A leucine in a loop of the target, a DUF4879 domain-containing protein from Pseudomonas, lies against several strands of the 87-residue starting minibinder. All structures and binding changes described here are computational predictions, not observations.

Target sequence: MQLKKRIFAALAVTSLFAAGAAYAGPPVQITVKNLGTADAKYSVIGNNEALTNSSATPKPKDSIAPNQAFTFVVTGPLSPDLTNAFVRYAIGGKTCVFRTAFVKTIAPGGLGGTITYIPKWTKDATASGGASCNATITSANLSNYSWNVEFTIK

Starting binder: MDRLEEILKKAFKNPKIKLGDKIIKFRGEARKIGDKYYVVLINEDIIFVIEYNKKTKTYQQYFQGEEDKELNEKIKNYFKKVLKKYQ

Co-folded model of the target and the binder:
């Protein structure tokens, strides 16, 4: 009796996973490292950071202690050709807003209205309040377009 | 397929937006996810995402960078024009 229930639950989870993958963009594994001397606090301001938060698994950790790191995955929910992540951490008044994205964008050229798409990965780190902020793409998969990025705050 | 979703897919497939003497051609996709409608527009470094909730009539826009407030308004106005055709 219990084996049949467990089997059905496993199949349901697998089906939901497959359906989500049909609409999802490539995943980005994000590692946030606190290189500072006090806790780095996560916050969500504006629509871009809210969409990222809703798309993250697990959710970004609320507080990262000095010399610690936290890893999460963002998968864009809107297009297989787009994942766009905005992540905000602060140490007191020192704030980093990090970004990373994958897009398939319109390539130059084409014949008779033919549109060609090319892959592009980007990253950015915007510092305020005297923060030191860095973003680095550590790897990218050219077959499935998944990638890894490291964000550092000090 | 939802009727508004079909209208959005057609209107936003490859829209052209005029900015002064320039025309920006976007790669576009539209889809309904849950109770919300999403439009994704991409041109090289420019990414716009429109989120529209038909039940609450709320419009939100996401994009990378602070490129051009005029472009943002033109895209929003085009979306509103498309909504009027649905209604």
């Amino acid at each position: 009796m219990q084996l049949k229930k467990r089997i059905f639950a496993a199949l349901a989870v697998t089906s939901l996973f497959a359906a989500g993958a049909a609409y999802a963009g490539p995943p980005v594994q994000i590692t946030v490292k606190n290189l500072g001397t006090a806790d780095a606090k996560y916050s969500v301001i504006g629509n871009n950071e809210a969409l990222t938060n809703s798309s993250a698994t697990p959710k970004p950790k609320d507080s990262i202690a000095p010399n610690q790191a936290f890893t999460f995955v963002v998968t864009g929910p809107l297009s297989p050709d787009l994942t766009n992540a905005f992540v905000r951490y602060a140490i007191g008044g020192k704030t980093c807003v990090f970004r990373t994205a994958f897009v398939k964008t319109i390539a130059p050229g084409g014949l008779g209205g033919t549109i060609t798409y090319i892959p592009k990965w980007t990253k950015d780190a915007t510092a305020s309040g005297g923060a030191s902020c860095n973003a680095t793409i550590t790897s990218a998969n050219l077959s499935n377009y998944s990638w890894n990025v490291e964000f550092t705050i000090k | 397929m939802d009727r508004l979703e079909e209208i959005l897919k057609k209107a936003f497939k490859n829209p052209k937006i005029k900015l002064g003497d320039k025309i920006i051609k976007f790669r576009g996709e539209a889809r309904k996810i849950g109770d919300k409608y999403y439009v994704v527009l991409i041109n090289e470094d420019i990414i716009f995402v429109i989120e529209y909730n038909k039940k609450t009539k709320t419009y939100q826009q996401y994009f990378q960078g602070e490129e051009d407030k005029e472009l943002n308004e033109k895209i929003k106005n085009y979306f509103k024009k498309v909504l009027k055709k649905y209604q």

That leucine is L78. Each round alters the template, the best design so far, which is replaced only by a predicted improvement.

## Round 1: I42->A

The I42->A form of the binder is predicted to grip the target less tightly. In the third strand, I42 rests against target V103 and T105. Alanine yields no reliable model of the complex, plausibly because a methyl group covers too little of this surface.

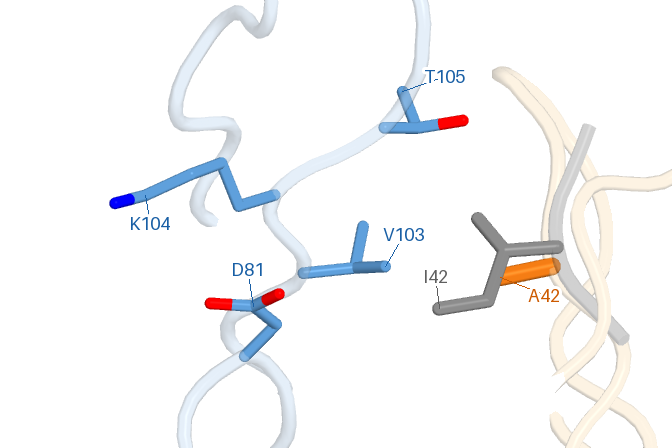
I42->A near target V103 and T105, with the old side chain gray, the new one orange and target residues blue. Throughout, dashed lines are the polar contacts of just the one model drawn; some don't hold up in repeat predictions, and the text doesn't count them.

## Round 2: R27->Y

With R27->Y in place, the binder is expected to bind worse. R27, in the second strand, forms a salt bridge with target D81 and lies against I106 and Y117. The tyrosine variant cannot be placed with confidence, leaving open whether the lost charge or the rigid ring is responsible.

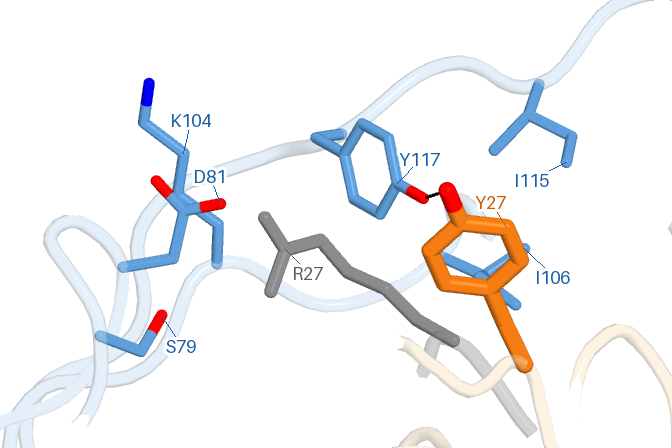
R27->Y near target D81, I106 and Y117.

## Round 3: R27->S

If the binder undergoes R27->S, the modelled complex forms about as readily. Serine gives up the D81 salt bridge but still touches target I106 and Y117. The charge thus seems dispensable, which points to ring bulk as tyrosine's problem. The template keeps arginine.

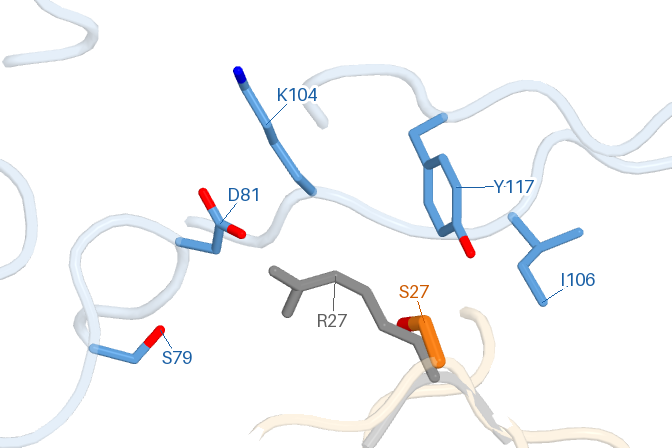
R27->S near target D81, I106 and Y117.

## Round 4: R31->F

On making R31->F, predicted binding falls sharply. R31, also in the second strand, contacts target Y23 and L78 and hydrogen-bonds to the L78 backbone. Phenylalanine cannot donate that bond, a possible reason why no dependable binding arrangement emerges.

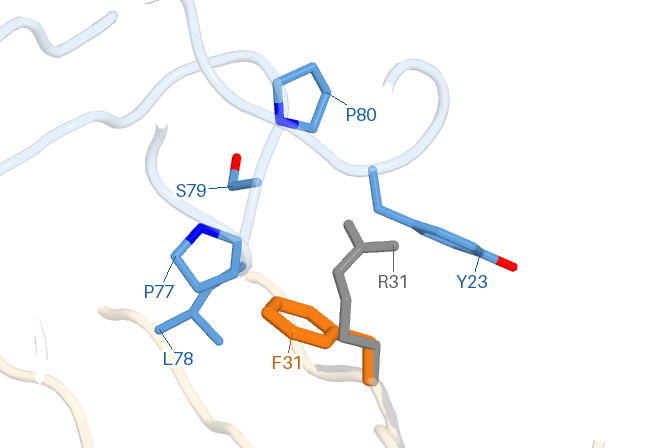
R31->F, with the variant laid onto the earlier design's pose, near target Y23, P77 and L78.

## Round 5: E44->D

In the E44->D variant, the computed association is stronger than in the template. Both loop residues make a backbone hydrogen bond with target T105, but aspartate also forms a salt bridge with K120. The shorter side chain may position its carboxylate better. Binder K25 and R27 also gain contact with target I106 and K104, respectively. The change is carried forward.

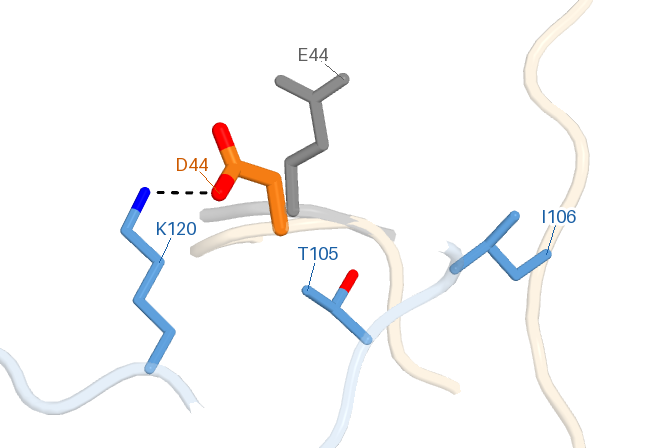
E44->D near target T105 and K120.

## Round 6: I33->M

The I33->M form is predicted to hold the target about as tightly. In the current template, this second-strand residue touches target Y23, and methionine does likewise. Either nonpolar shape appears adequate, and isoleucine stays.

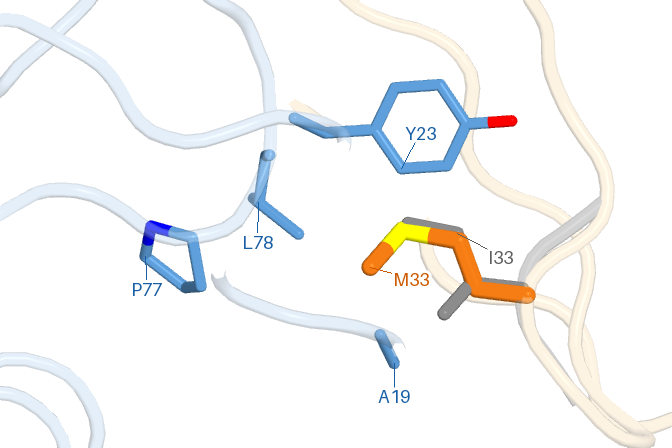
I33->M near target Y23 and L78.

## Round 7: E29->Y

With E29->Y in place, the binder is expected to bind worse. E29, in the second strand, hydrogen-bonds to target S79 but sits near the like charge of D81. Tyrosine lies along S79, P80 and D81 and hydrogen-bonds to D81, while binder K9 and V40 gain contact with target Y23 and L78, respectively. However, binder K25 and R27 lose target I106, and R27 no longer rests against D81. These losses may outweigh the attractive local chemistry.

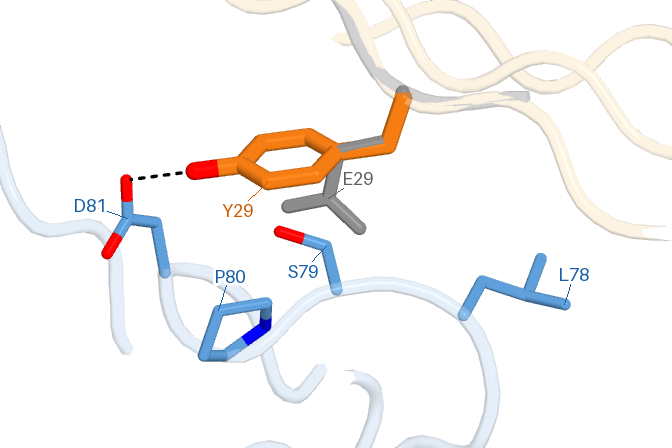
E29->Y, with the old binder laid onto the new pose, near target S79, P80 and D81.

## Round 8: Q60->F

If the binder undergoes Q60->F, the modelled complex forms far less readily. Q60, in the fifth strand, hydrogen-bonds to target N47, whereas phenylalanine only grazes it. The asparagine probably needs a polar partner here.

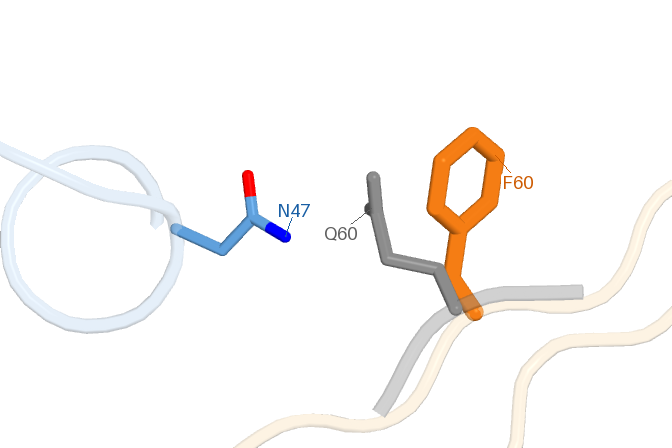
Q60->F near target N47.

## Round 9: N43->D

On making N43->D, predicted binding drops steeply. This loop asparagine only brushes target T105, and aspartate has no lasting contact. Binder K25 loses target I106, and R27 loses its packing against D81 and K104. The local contacts do not explain so large an effect, though added charge beside binder D44 and D45 might distort the loop.

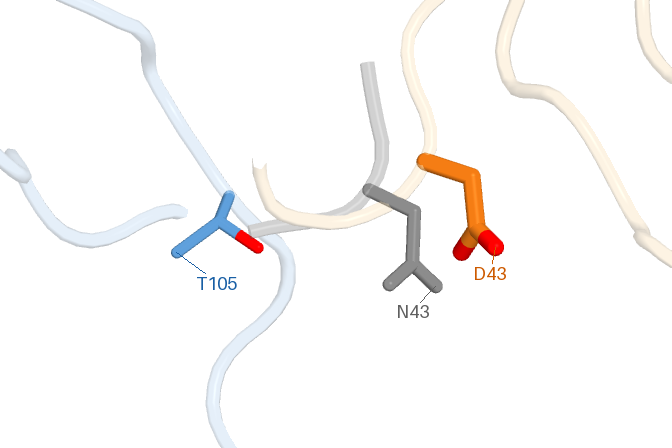
N43->D near target T105.

## Round 10: F63->G

In the F63->G variant, the computed association is stronger than in the template. Glycine keeps the fifth strand's backbone hydrogen bond with target N48 but surrenders the ring's contacts with N48, N84 and F86. Neighbouring binder Q64 gains a hydrogen bond to N84 and contact with F86, and K25 reaches target I115. Removing the ring may let the strand settle better. The change is retained.

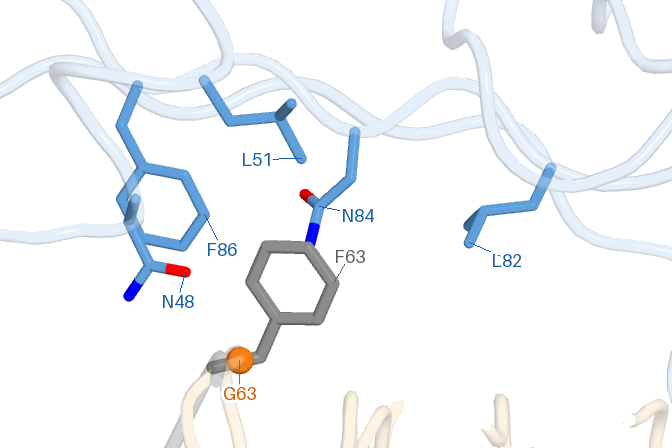
F63->G near target N48, N84 and F86.

## Round 11: E29->Y

The E29->Y form of the new template is predicted to grip more tightly. Tyrosine again replaces the S79 hydrogen bond and nearby charge repulsion with contacts along target S79 to D81, including a hydrogen bond to D81. Binder K9 gains a hydrogen bond to target Y23, and R31 one to the P77 backbone. Binder N14 and K25 lose target I115, and K25 loses I106.

Only F63->G separates this background from that of round 7, so the glycine may permit a fit in which tyrosine pays off. Y29 joins the template.

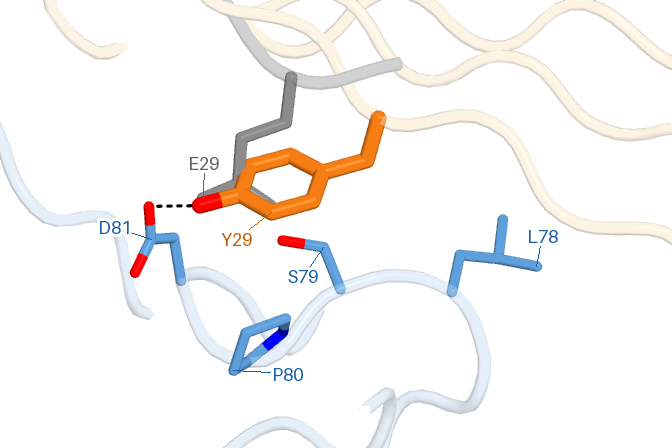
E29->Y near target S79, P80 and D81.

## Round 12: Q61->E

With Q61->E in place, the binder is expected to bind much worse. Q61, in the fifth strand, has no persistent target contact, while glutamate gains a backbone hydrogen bond with N47. Yet the K9 and R31 hydrogen bonds from round 11 disappear, as does binder V40's contact with target L82. The change may shift the binder at the expense of its other contacts.

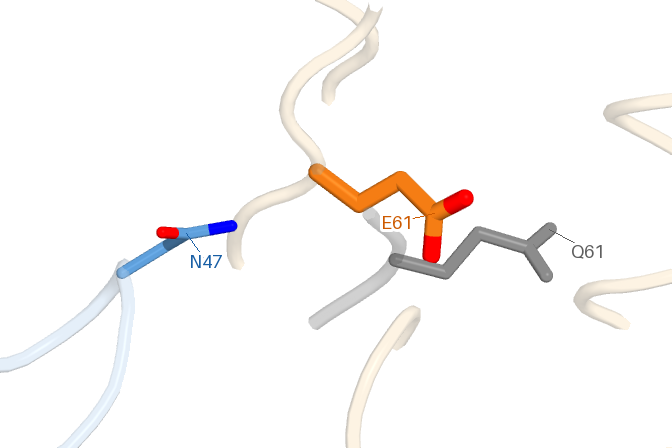
Q61->E near target N47.

## Round 13: I42->F

If the binder undergoes I42->F, the modelled complex forms more readily. Phenylalanine keeps isoleucine's current contacts with target L82 and V103 and extends to D81. Binder K9 settles against target Y23 and D44 gains a backbone hydrogen bond with K120, although D45 loses its K120 salt bridge. Together with the alanine result, this suggests that the patch rewards nonpolar bulk. The change is adopted.

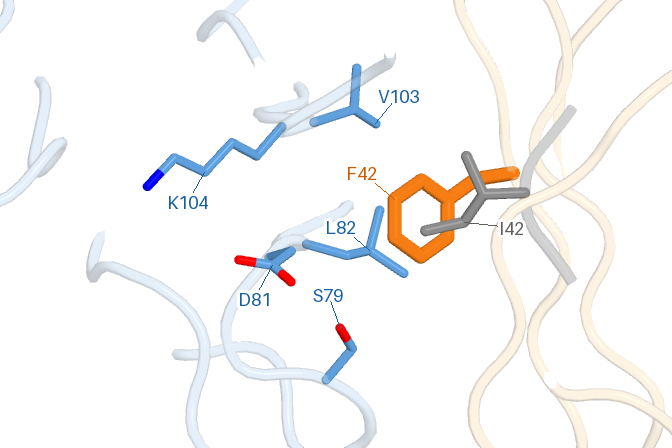
I42->F near target D81, L82 and V103.

## Round 14: V40->Y

On making V40->Y, predicted binding declines sharply. V40, in the third strand, nestles against target L78 and L82. With tyrosine, no trustworthy complex is obtained, perhaps because the ring cannot fit against these leucines.

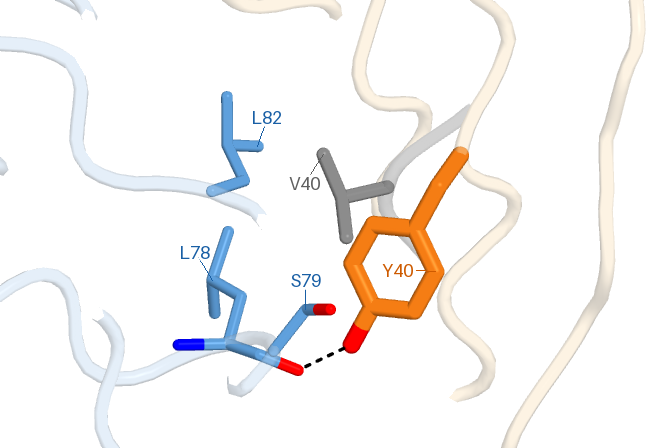
V40->Y near target L78 and L82.

## Round 15: Q64->E

In the Q64->E variant, the computed association is about as strong as in the template. This fifth-strand glutamine touches target F86 and R99. Glutamate forms a salt bridge with R99 but loses F86, and the two effects may cancel. Glutamine stays.

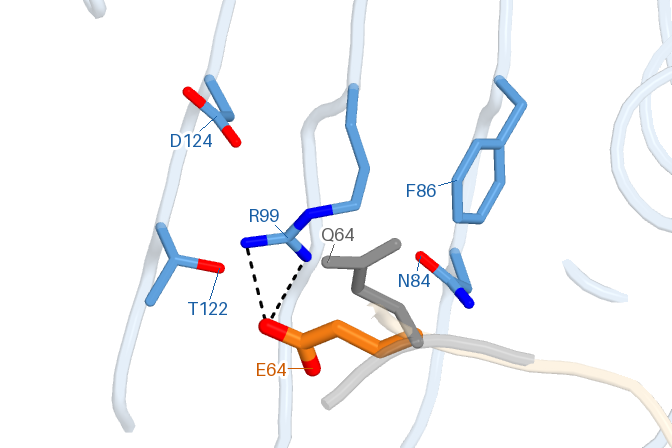
Q64->E near target F86 and R99.

## The resulting design

The best design, from round 13, carries E29->Y/I42->F/E44->D/F63->G. It is predicted to bind far better than the starting binder, with a confidently modelled interface.

Final binder: MDRLEEILKKAFKNPKIKLGDKIIKFRGYARKIGDKYYVVLFNDDIIFVIEYNKKTKTYQQYGQGEEDKELNEKIKNYFKKVLKKYQ

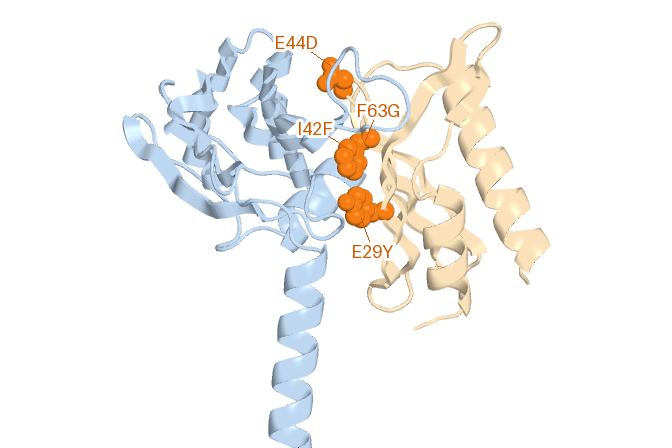
The final complex, with the target pale blue, the binder pale orange and side chains that differ from the start as orange spheres.

## What the target wants

The predictions favor a nonpolar centre over target L78, L82 and V103, supplied by binder Y38, V40, F42 and I47. Position 42 benefits from an aromatic ring, whereas position 40 does better with compact valine than with tyrosine.

Around this centre, they favor hydrogen-bonding side chains: binder R31 for the backbone of the target's P77 to L78 stretch, Q60 for target N47, and aspartate at 44 near K120. Tyrosine at 29 suits target S79 to D81, but improves predicted binding only with glycine at 63, whose backbone still engages N48.

Salt bridges are not automatically valuable, since removing one at binder 27 or adding one at 64 changes little. The predictions argue against the aromatic replacements tried at 27, 31, 40 and 60, against alanine at 42, and against new acidic residues at 43 and 61, even though the original residues at these last two positions scarcely meet the target.